# Side-chain requirements of a nanobody against Imm1

The site on the immunity protein Imm1 is a largely helical surface where apolar and charged side chains lie close together. A binder must cover such a surface closely while compensating the polar groups that it removes from water. This problem was examined through single mutations of a nanobody (VHH), each made on the running best and compared with it. All structures and binding effects were computed from a model, and none was measured.

Target sequence: MSYDLAVWEGDHPVDDKDARRTFRVLCDRYVNTEVEHPPTERIAAYVAALLERWCDLTEDVDETSPWSTGPLIGEASGPFVYFPMQWSRAEEASAYAATLADSMGLVCFDPQQNRLRP

Starting nanobody: QVQLVESGGALVQPGGSLRLSCAASGFTFRRTIDSWYRQAPGKEREWVAAILGSKGIISYEDSVKGRFTISRDDARNTVYLQMNSLKPEDTAVYYCARAEYDEEVVRSYWGQGTQVTVSS

Predicted structure:
Amino acid sequence: MSYDLAVWEGDHPVDDKDARRTFRVLCDRYVNTEVEHPPTERIAAYVAALLERWCDLTEDVDETSPWSTGPLIGEASGPFVYFPMQWSRAEEASAYAATLADSMGLVCFDPQQNRLRP
Amino acid sequence: QVQLVESGGALVQPGGSLRLSCAASGFTFRRTIDSWYRQAPGKEREWVAAILGSKGIISYEDSVKGRFTISRDDARNTVYLQMNSLKPEDTAVYYCARAEYDEEVVRSYWGQGTQVTVSS
């Protein structure tokens, strides 16, 4: 079981309900599609910052990374990244990921808690 | 406790330049995310730029790219925002913000703001 976060570039949703609708739209557009969209510069920078804190799974020889997929950039599409982390590491990793998103002017939505983060 | 103090805001003509400073004092963690926000009268606060992590990963809001430069001086524990080619729409109170990390604890701090006015 993994803990997932969705992070995207765009207008800040007015509430959690609006965020959930936006999440579903973005999944349909960027995840549930055969069309490839390269990540935006800001989303790519976000992923790079996540990997600065903990290395990519493909480079994780000491098993210290909380990411449960690699390469992590592969989860990014256009203005959207939807990525899993190990459940046992999720409290720390999701808190960092959410604060990082906020610090970069990005929206962070938590599908497990059905709410915006932080 | 951490205190952030912005300085450098002023009245300038369109096309002018300003350098904002955000001096941090008090206890600091080694891992910080430093950012600038701005708020124009009657508008929501908007993100402007961030400098992240030990390698200084940098990101800008689209409307300031190529005109604004964020930088960090670790020796002075100060973050800068160099603003060039200023426009009337850049008029706002500019705030610096810092997020600091300690394992599972995240602490966020805001400065009091510095006024930038771009007017003929």

Residues are numbered sequentially along each chain, not by an antibody convention.

## CDR1 and CDR3 against the target helices

Arg31Val replaced a CDR1 arginine that lay against the target's Arg53, despite their like charges. Against the running best, predicted binding was about equivalent, and the mutation was not kept. Valine made no persistent contact, so relief from repulsion may have offset the lost packing.

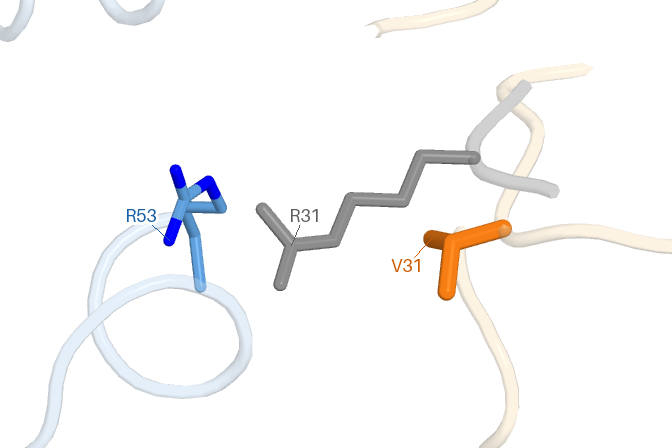
Arg31Val beside target Arg53, with the old side chain in gray, the new one in orange and target residues in blue. These views use one predicted model apiece and draw its polar contacts as dashes; the discussion ignores those that don't recur across predictions.

Ser35Phe enlarged a CDR1 serine that only grazed target Ser103. For this variant, the predicted strength of binding fell sharply. The model could not place the nanobody with confidence, which suggested too little room for an aromatic ring.

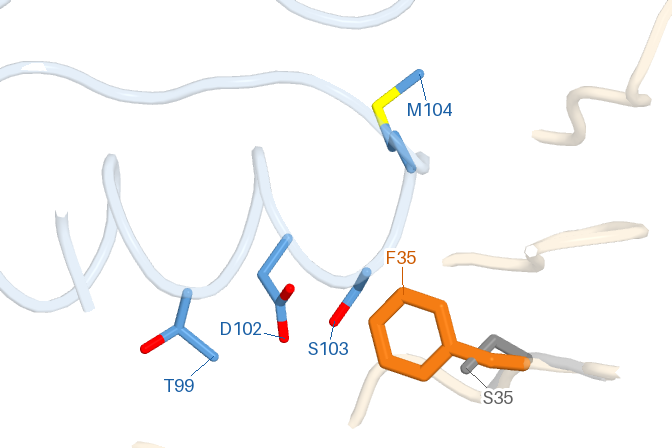
Ser35Phe laid onto the earlier pose, with target Thr99, Asp102, Ser103 and Met104.

In CDR3, Glu104Tyr replaced a glutamate in marginal contact with target Glu92. The mutation greatly weakened predicted binding. No reliable pose emerged, and the slight original contact did not explain so large an effect.

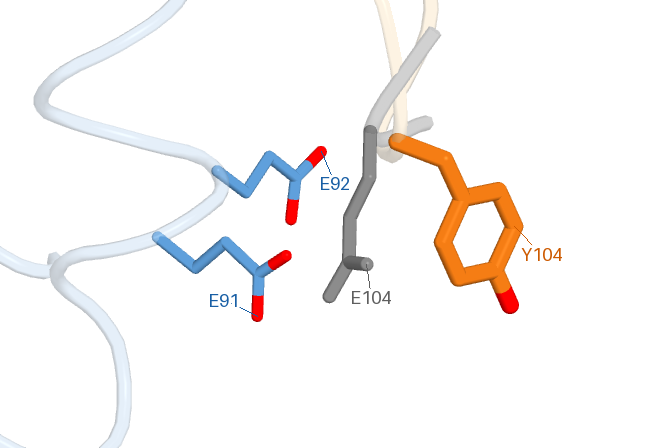
Glu104Tyr laid onto the earlier pose, near target Glu91 and Glu92.

Tyr101Leu exchanged a CDR3 ring that rested on target Tyr96 and Thr99 for a smaller aliphatic group. In the model it appeared to improve binding greatly, and the variant became the running best. Leucine retained both contacts, while the binder's Arg31 reached target Tyr96 and its Ile33 traded target Leu100 for Met104. The smaller side chain probably allowed the loops to seat better on the helix.

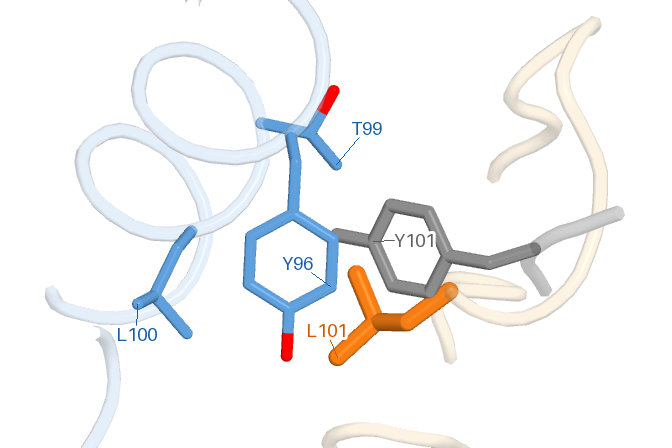
Tyr101Leu with target Tyr96, Thr99 and Leu100.

Val106Gly removed a CDR3 side chain that leaned on target Thr99. It was a large gain for predicted binding and was carried forward. The glycine backbone formed a hydrogen bond to that threonine, and binder Leu101 gained contact with target Leu100, although binder Arg31 left target Tyr96. Without a side chain, the main chain could presumably approach more closely.

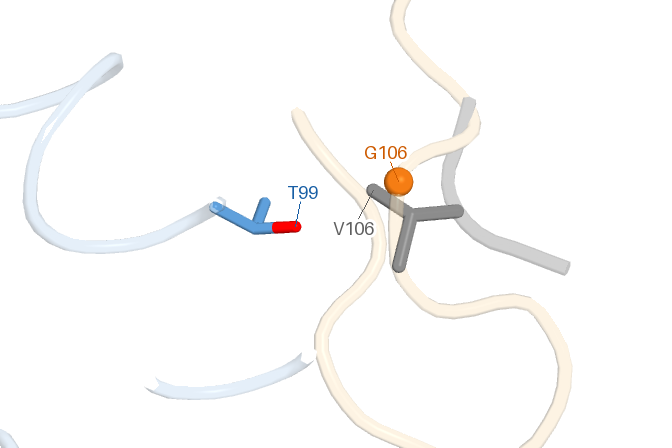
Val106Gly beside target Thr99.

## The surface around target Ser103 and Met104

Ile33Thr placed a smaller, polar residue in CDR1, where isoleucine had covered target Ser103 and Met104. Relative to the running best, predicted binding was far worse. Threonine kept only the serine contact, and CDR2 rearranged its contacts, with binder Ala50 also losing target Met104. New backbone hydrogen bonds from binder Ser54 and Lys55 to target Glu52 apparently could not repay the disturbed apolar packing.

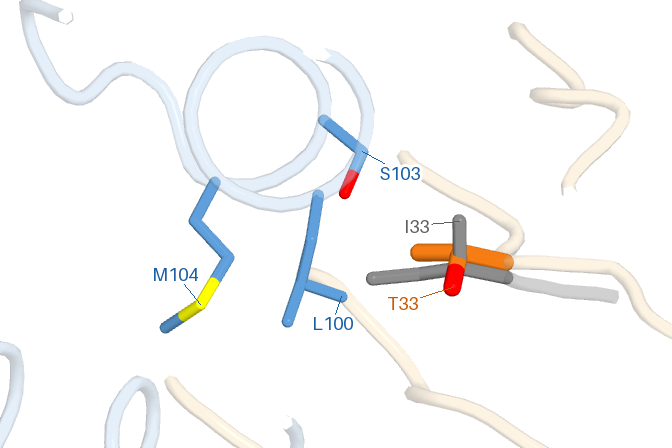
Ile33Thr with target Leu100, Ser103 and Met104.

Ile33Met offered the same two target residues a longer, unbranched apolar chain. For this variant, computed binding declined, though less than with threonine. Methionine preserved both contacts, and binder Arg31 even gained a salt bridge to target Glu52, so the contacts did not account for the decline. Both results were consistent with a preference for isoleucine's combination of apolar bulk and limited flexibility.

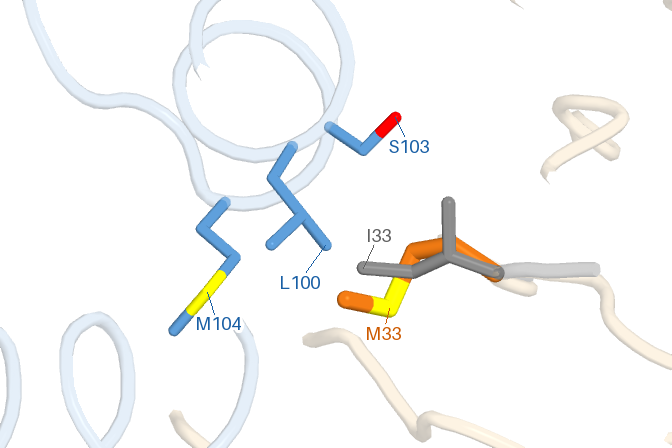
Ile33Met with target Leu100, Ser103 and Met104.

Ala50Leu enlarged a CDR2 residue whose methyl group touched target Met104. The mutation severely weakened modelled binding. No dependable arrangement of the complex was found, possibly because alanine already filled the available space.

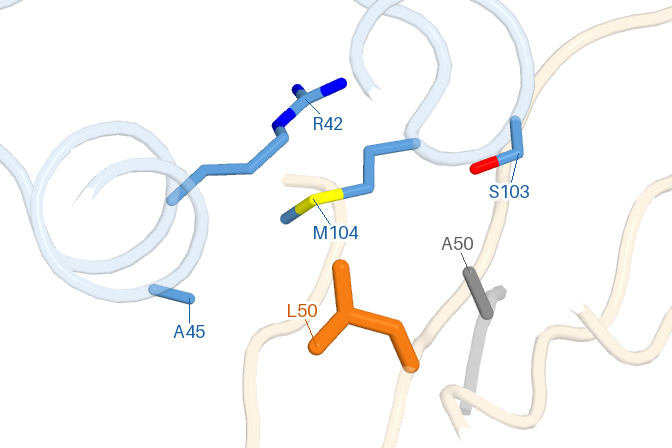
Ala50Leu among target Arg42, Ala45, Ser103 and Met104.

## CDR3 and CDR2 along the helical face

Val105Glu introduced a negative charge in CDR3, where valine had touched only target Ala95. It appeared to improve binding in the model, and this variant became the running best. Glutamate lay against target Ala95, Ala98 and Pro118 and formed a salt bridge with target Arg117. Its length and charge probably allowed it to engage the target's C-terminal loop without leaving the helix.

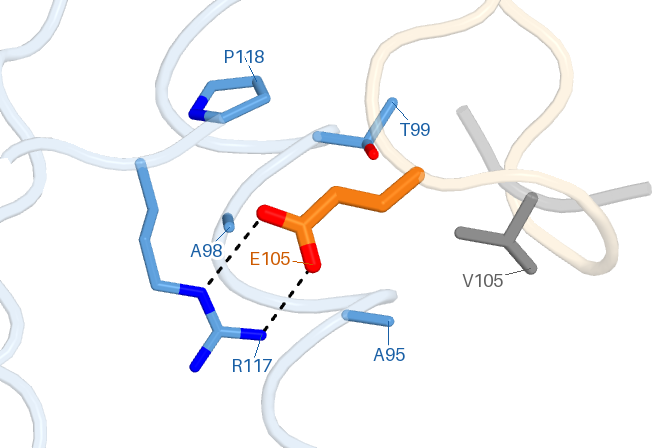
Val105Glu with target Ala95, Ala98, Thr99, Arg117 and Pro118, the earlier binder laid onto the new pose.

Ser59Phe replaced a CDR2 serine that brushed target Arg42 and Met104. It was a large loss for predicted binding. The ring reached target Ala45, Ala49 and Met104, but binder Ile33 and Ala50 both lost that methionine, and binder Leu52 lost target Glu52. The added bulk seemed to gain its contacts at its neighbours' expense.

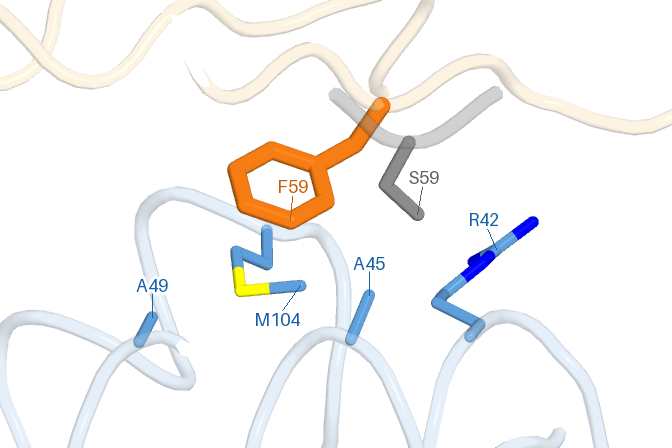
Ser59Phe with target Arg42, Ala45, Ala49 and Met104.

Ala99Phe put a ring near the start of CDR3, where alanine had scarcely met target Thr99 and Ser103. Compared with the running best, the variant was predicted to bind far worse. Phenylalanine rested on target Ser103, but binder Ala50 parted from target Met104, and a salt bridge between binder Asp102 and target Arg53 disappeared. The ring may have propped the surfaces apart.

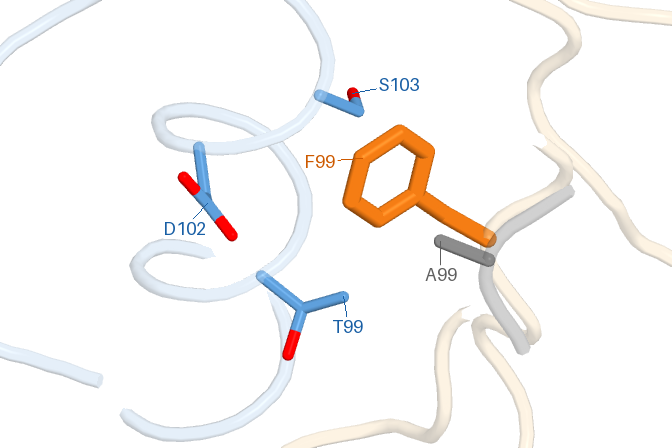
Ala99Phe facing target Thr99, Asp102 and Ser103.

Gly106Phe added a large side chain to the residue whose backbone bonded to target Thr99. For this variant, the expected strength of binding dropped steeply. The ring contacted target Ala95, Tyr96 and Thr99, but the hydrogen bond vanished, as did the contact between binder Leu101 and target Leu100. Like valine before it, phenylalanine probably held the main chain away from the helix.

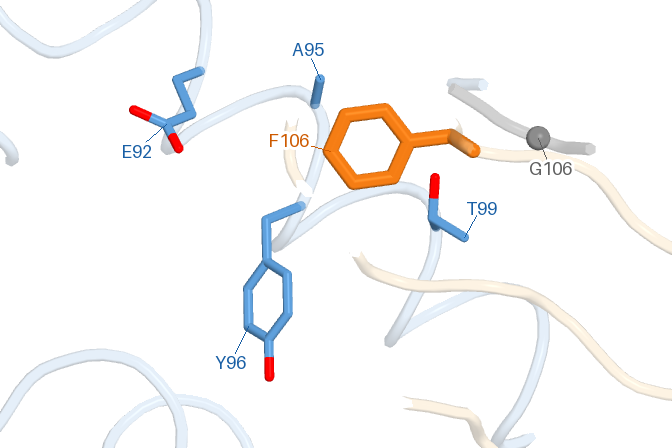
Gly106Phe with target Glu92, Ala95, Tyr96 and Thr99, the earlier binder laid onto the new pose.

Ala99Val was a more modest enlargement of the alanine bordering target Thr99 and Ser103. It greatly weakened predicted binding. The nanobody could not be positioned reliably, and together with the phenylalanine result this suggested little tolerance for anything larger than a methyl group.

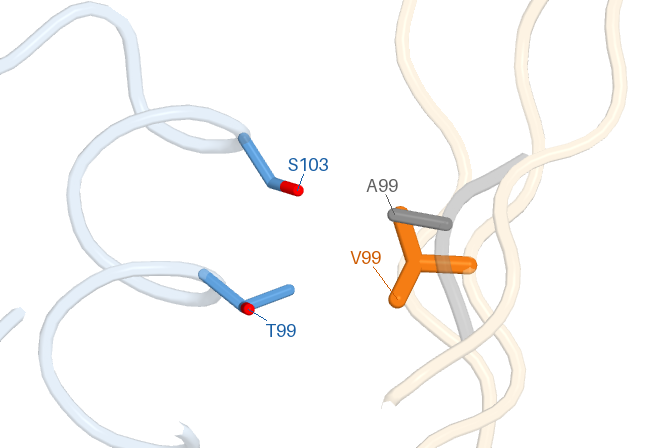
Ala99Val beside target Thr99 and Ser103.

## The flanks near target Glu52, Arg53 and Arg117

Ile57Arg put a positive charge in CDR2, where isoleucine had spanned target Ala45, Ala48, Ala49 and Glu52. In the model it appeared to impair binding severely. No credible pose was obtained. Despite the nearby glutamate, a patch of alanine methyl groups probably offered poor compensation for desolvating a guanidinium group.

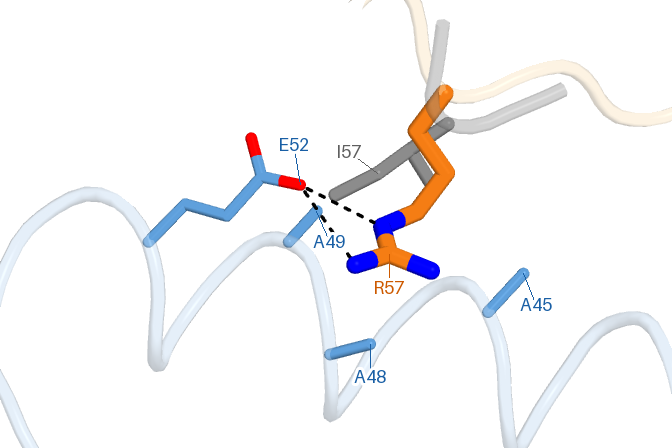
Ile57Arg with target Ala45, Ala48, Ala49 and Glu52.

Glu105Ala truncated the glutamate that paired with target Arg117 and touched target Ala95, Ala98 and Pro118. It was a loss for computed binding. Alanine held no lasting contact, and the links from binder Gly106 to target Thr99 and from binder Asp102 to target Arg53 also broke. As neither valine nor alanine matched glutamate, both reach and charge plausibly mattered here.

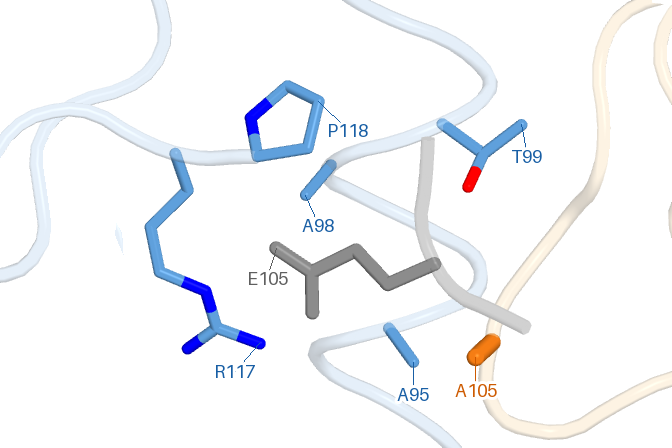
Glu105Ala with target Ala95, Ala98, Thr99, Arg117 and Pro118.

Ile57Ala shortened the side chain that covered the target's alanine patch and Glu52. Against the running best, predicted binding was worse, though less so than with arginine. Alanine still touched target Ala45 and Ala49, and its backbone hydrogen-bonded to target Glu52, but packing against that glutamate and target Ala48 was lost. The position seemed to need an apolar group large enough to span the patch.

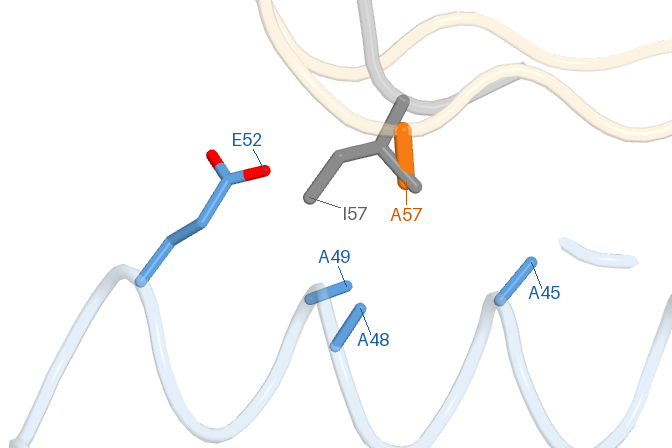
Ile57Ala with target Ala45, Ala48, Ala49 and Glu52.

Asp102His replaced the CDR3 aspartate that formed a salt bridge with target Arg53. For this variant, the predicted strength of binding decreased. Histidine only skimmed target Ala95 and Tyr96, and binder Glu105 lost target Ala98. Removal of the charge pair was the likely cause, and a new one between binder Arg31 and target Glu52 apparently did not compensate.

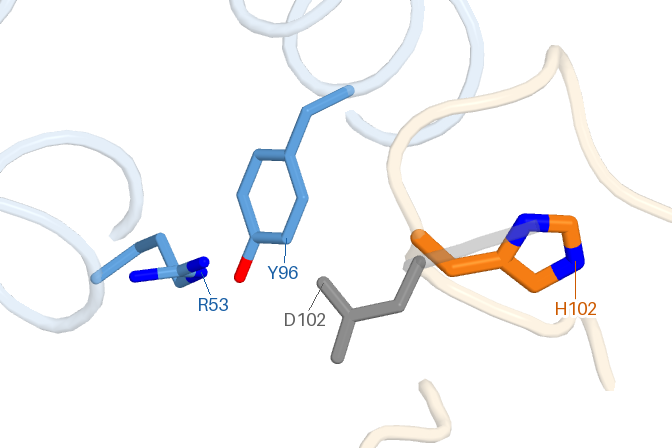
Asp102His with target Arg53 and Tyr96.

## The interface as a whole

The best design carried Tyr101Leu + Val105Glu + Val106Gly, all in CDR3, and was predicted to bind far better than the starting nanobody, with a confidently modelled interface.

Its sequence was: QVQLVESGGALVQPGGSLRLSCAASGFTFRRTIDSWYRQAPGKEREWVAAILGSKGIISYEDSVKGRFTISRDDARNTVYLQMNSLKPEDTAVYYCARAELDEEEGRSYWGQGTQVTVSS

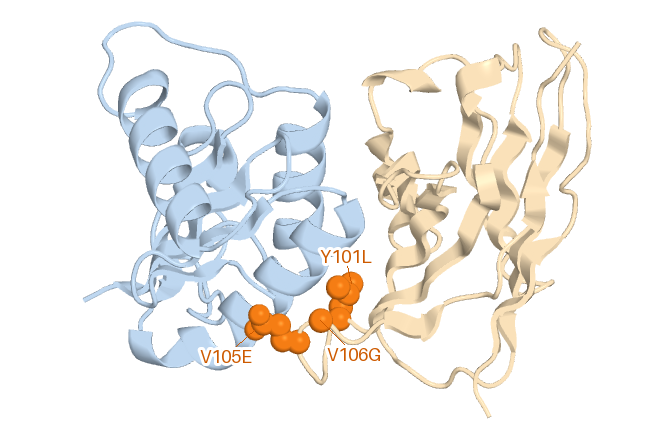
The final complex, with Imm1 in pale blue, the nanobody in pale orange and the side chains that differ from the start as orange spheres.

The predictions favored a closely fitted apolar centre, with binder Ile33, Trp47 and Ala50 around target Met104, and a substantial aliphatic residue at binder position 57 over target Ala45, Ala48 and Ala49. Binder Ser35 and Trp47 added hydrogen bonds to the backbone of target Ser103. In CDR3, the preferred residues were leucine at 101, against target Tyr96, Thr99 and Leu100, and glycine at 106, whose backbone bonded to that threonine.

At the flanks, the predictions favored acidic residues at binder positions 102 and 105, paired with target Arg53 and Arg117 respectively. Framework Lys65 also paired with target Glu41, although neither it nor binder Trp47 was varied.

The model disfavored added bulk at binder positions 35, 50, 59, 99 and 106, threonine or methionine at 33, arginine or alanine at 57 and, for reasons that remained unclear, tyrosine at 104. On this surface, predicted binding was best served by keeping small residues small and matching the larger ones to the shape and charge of the target beneath them.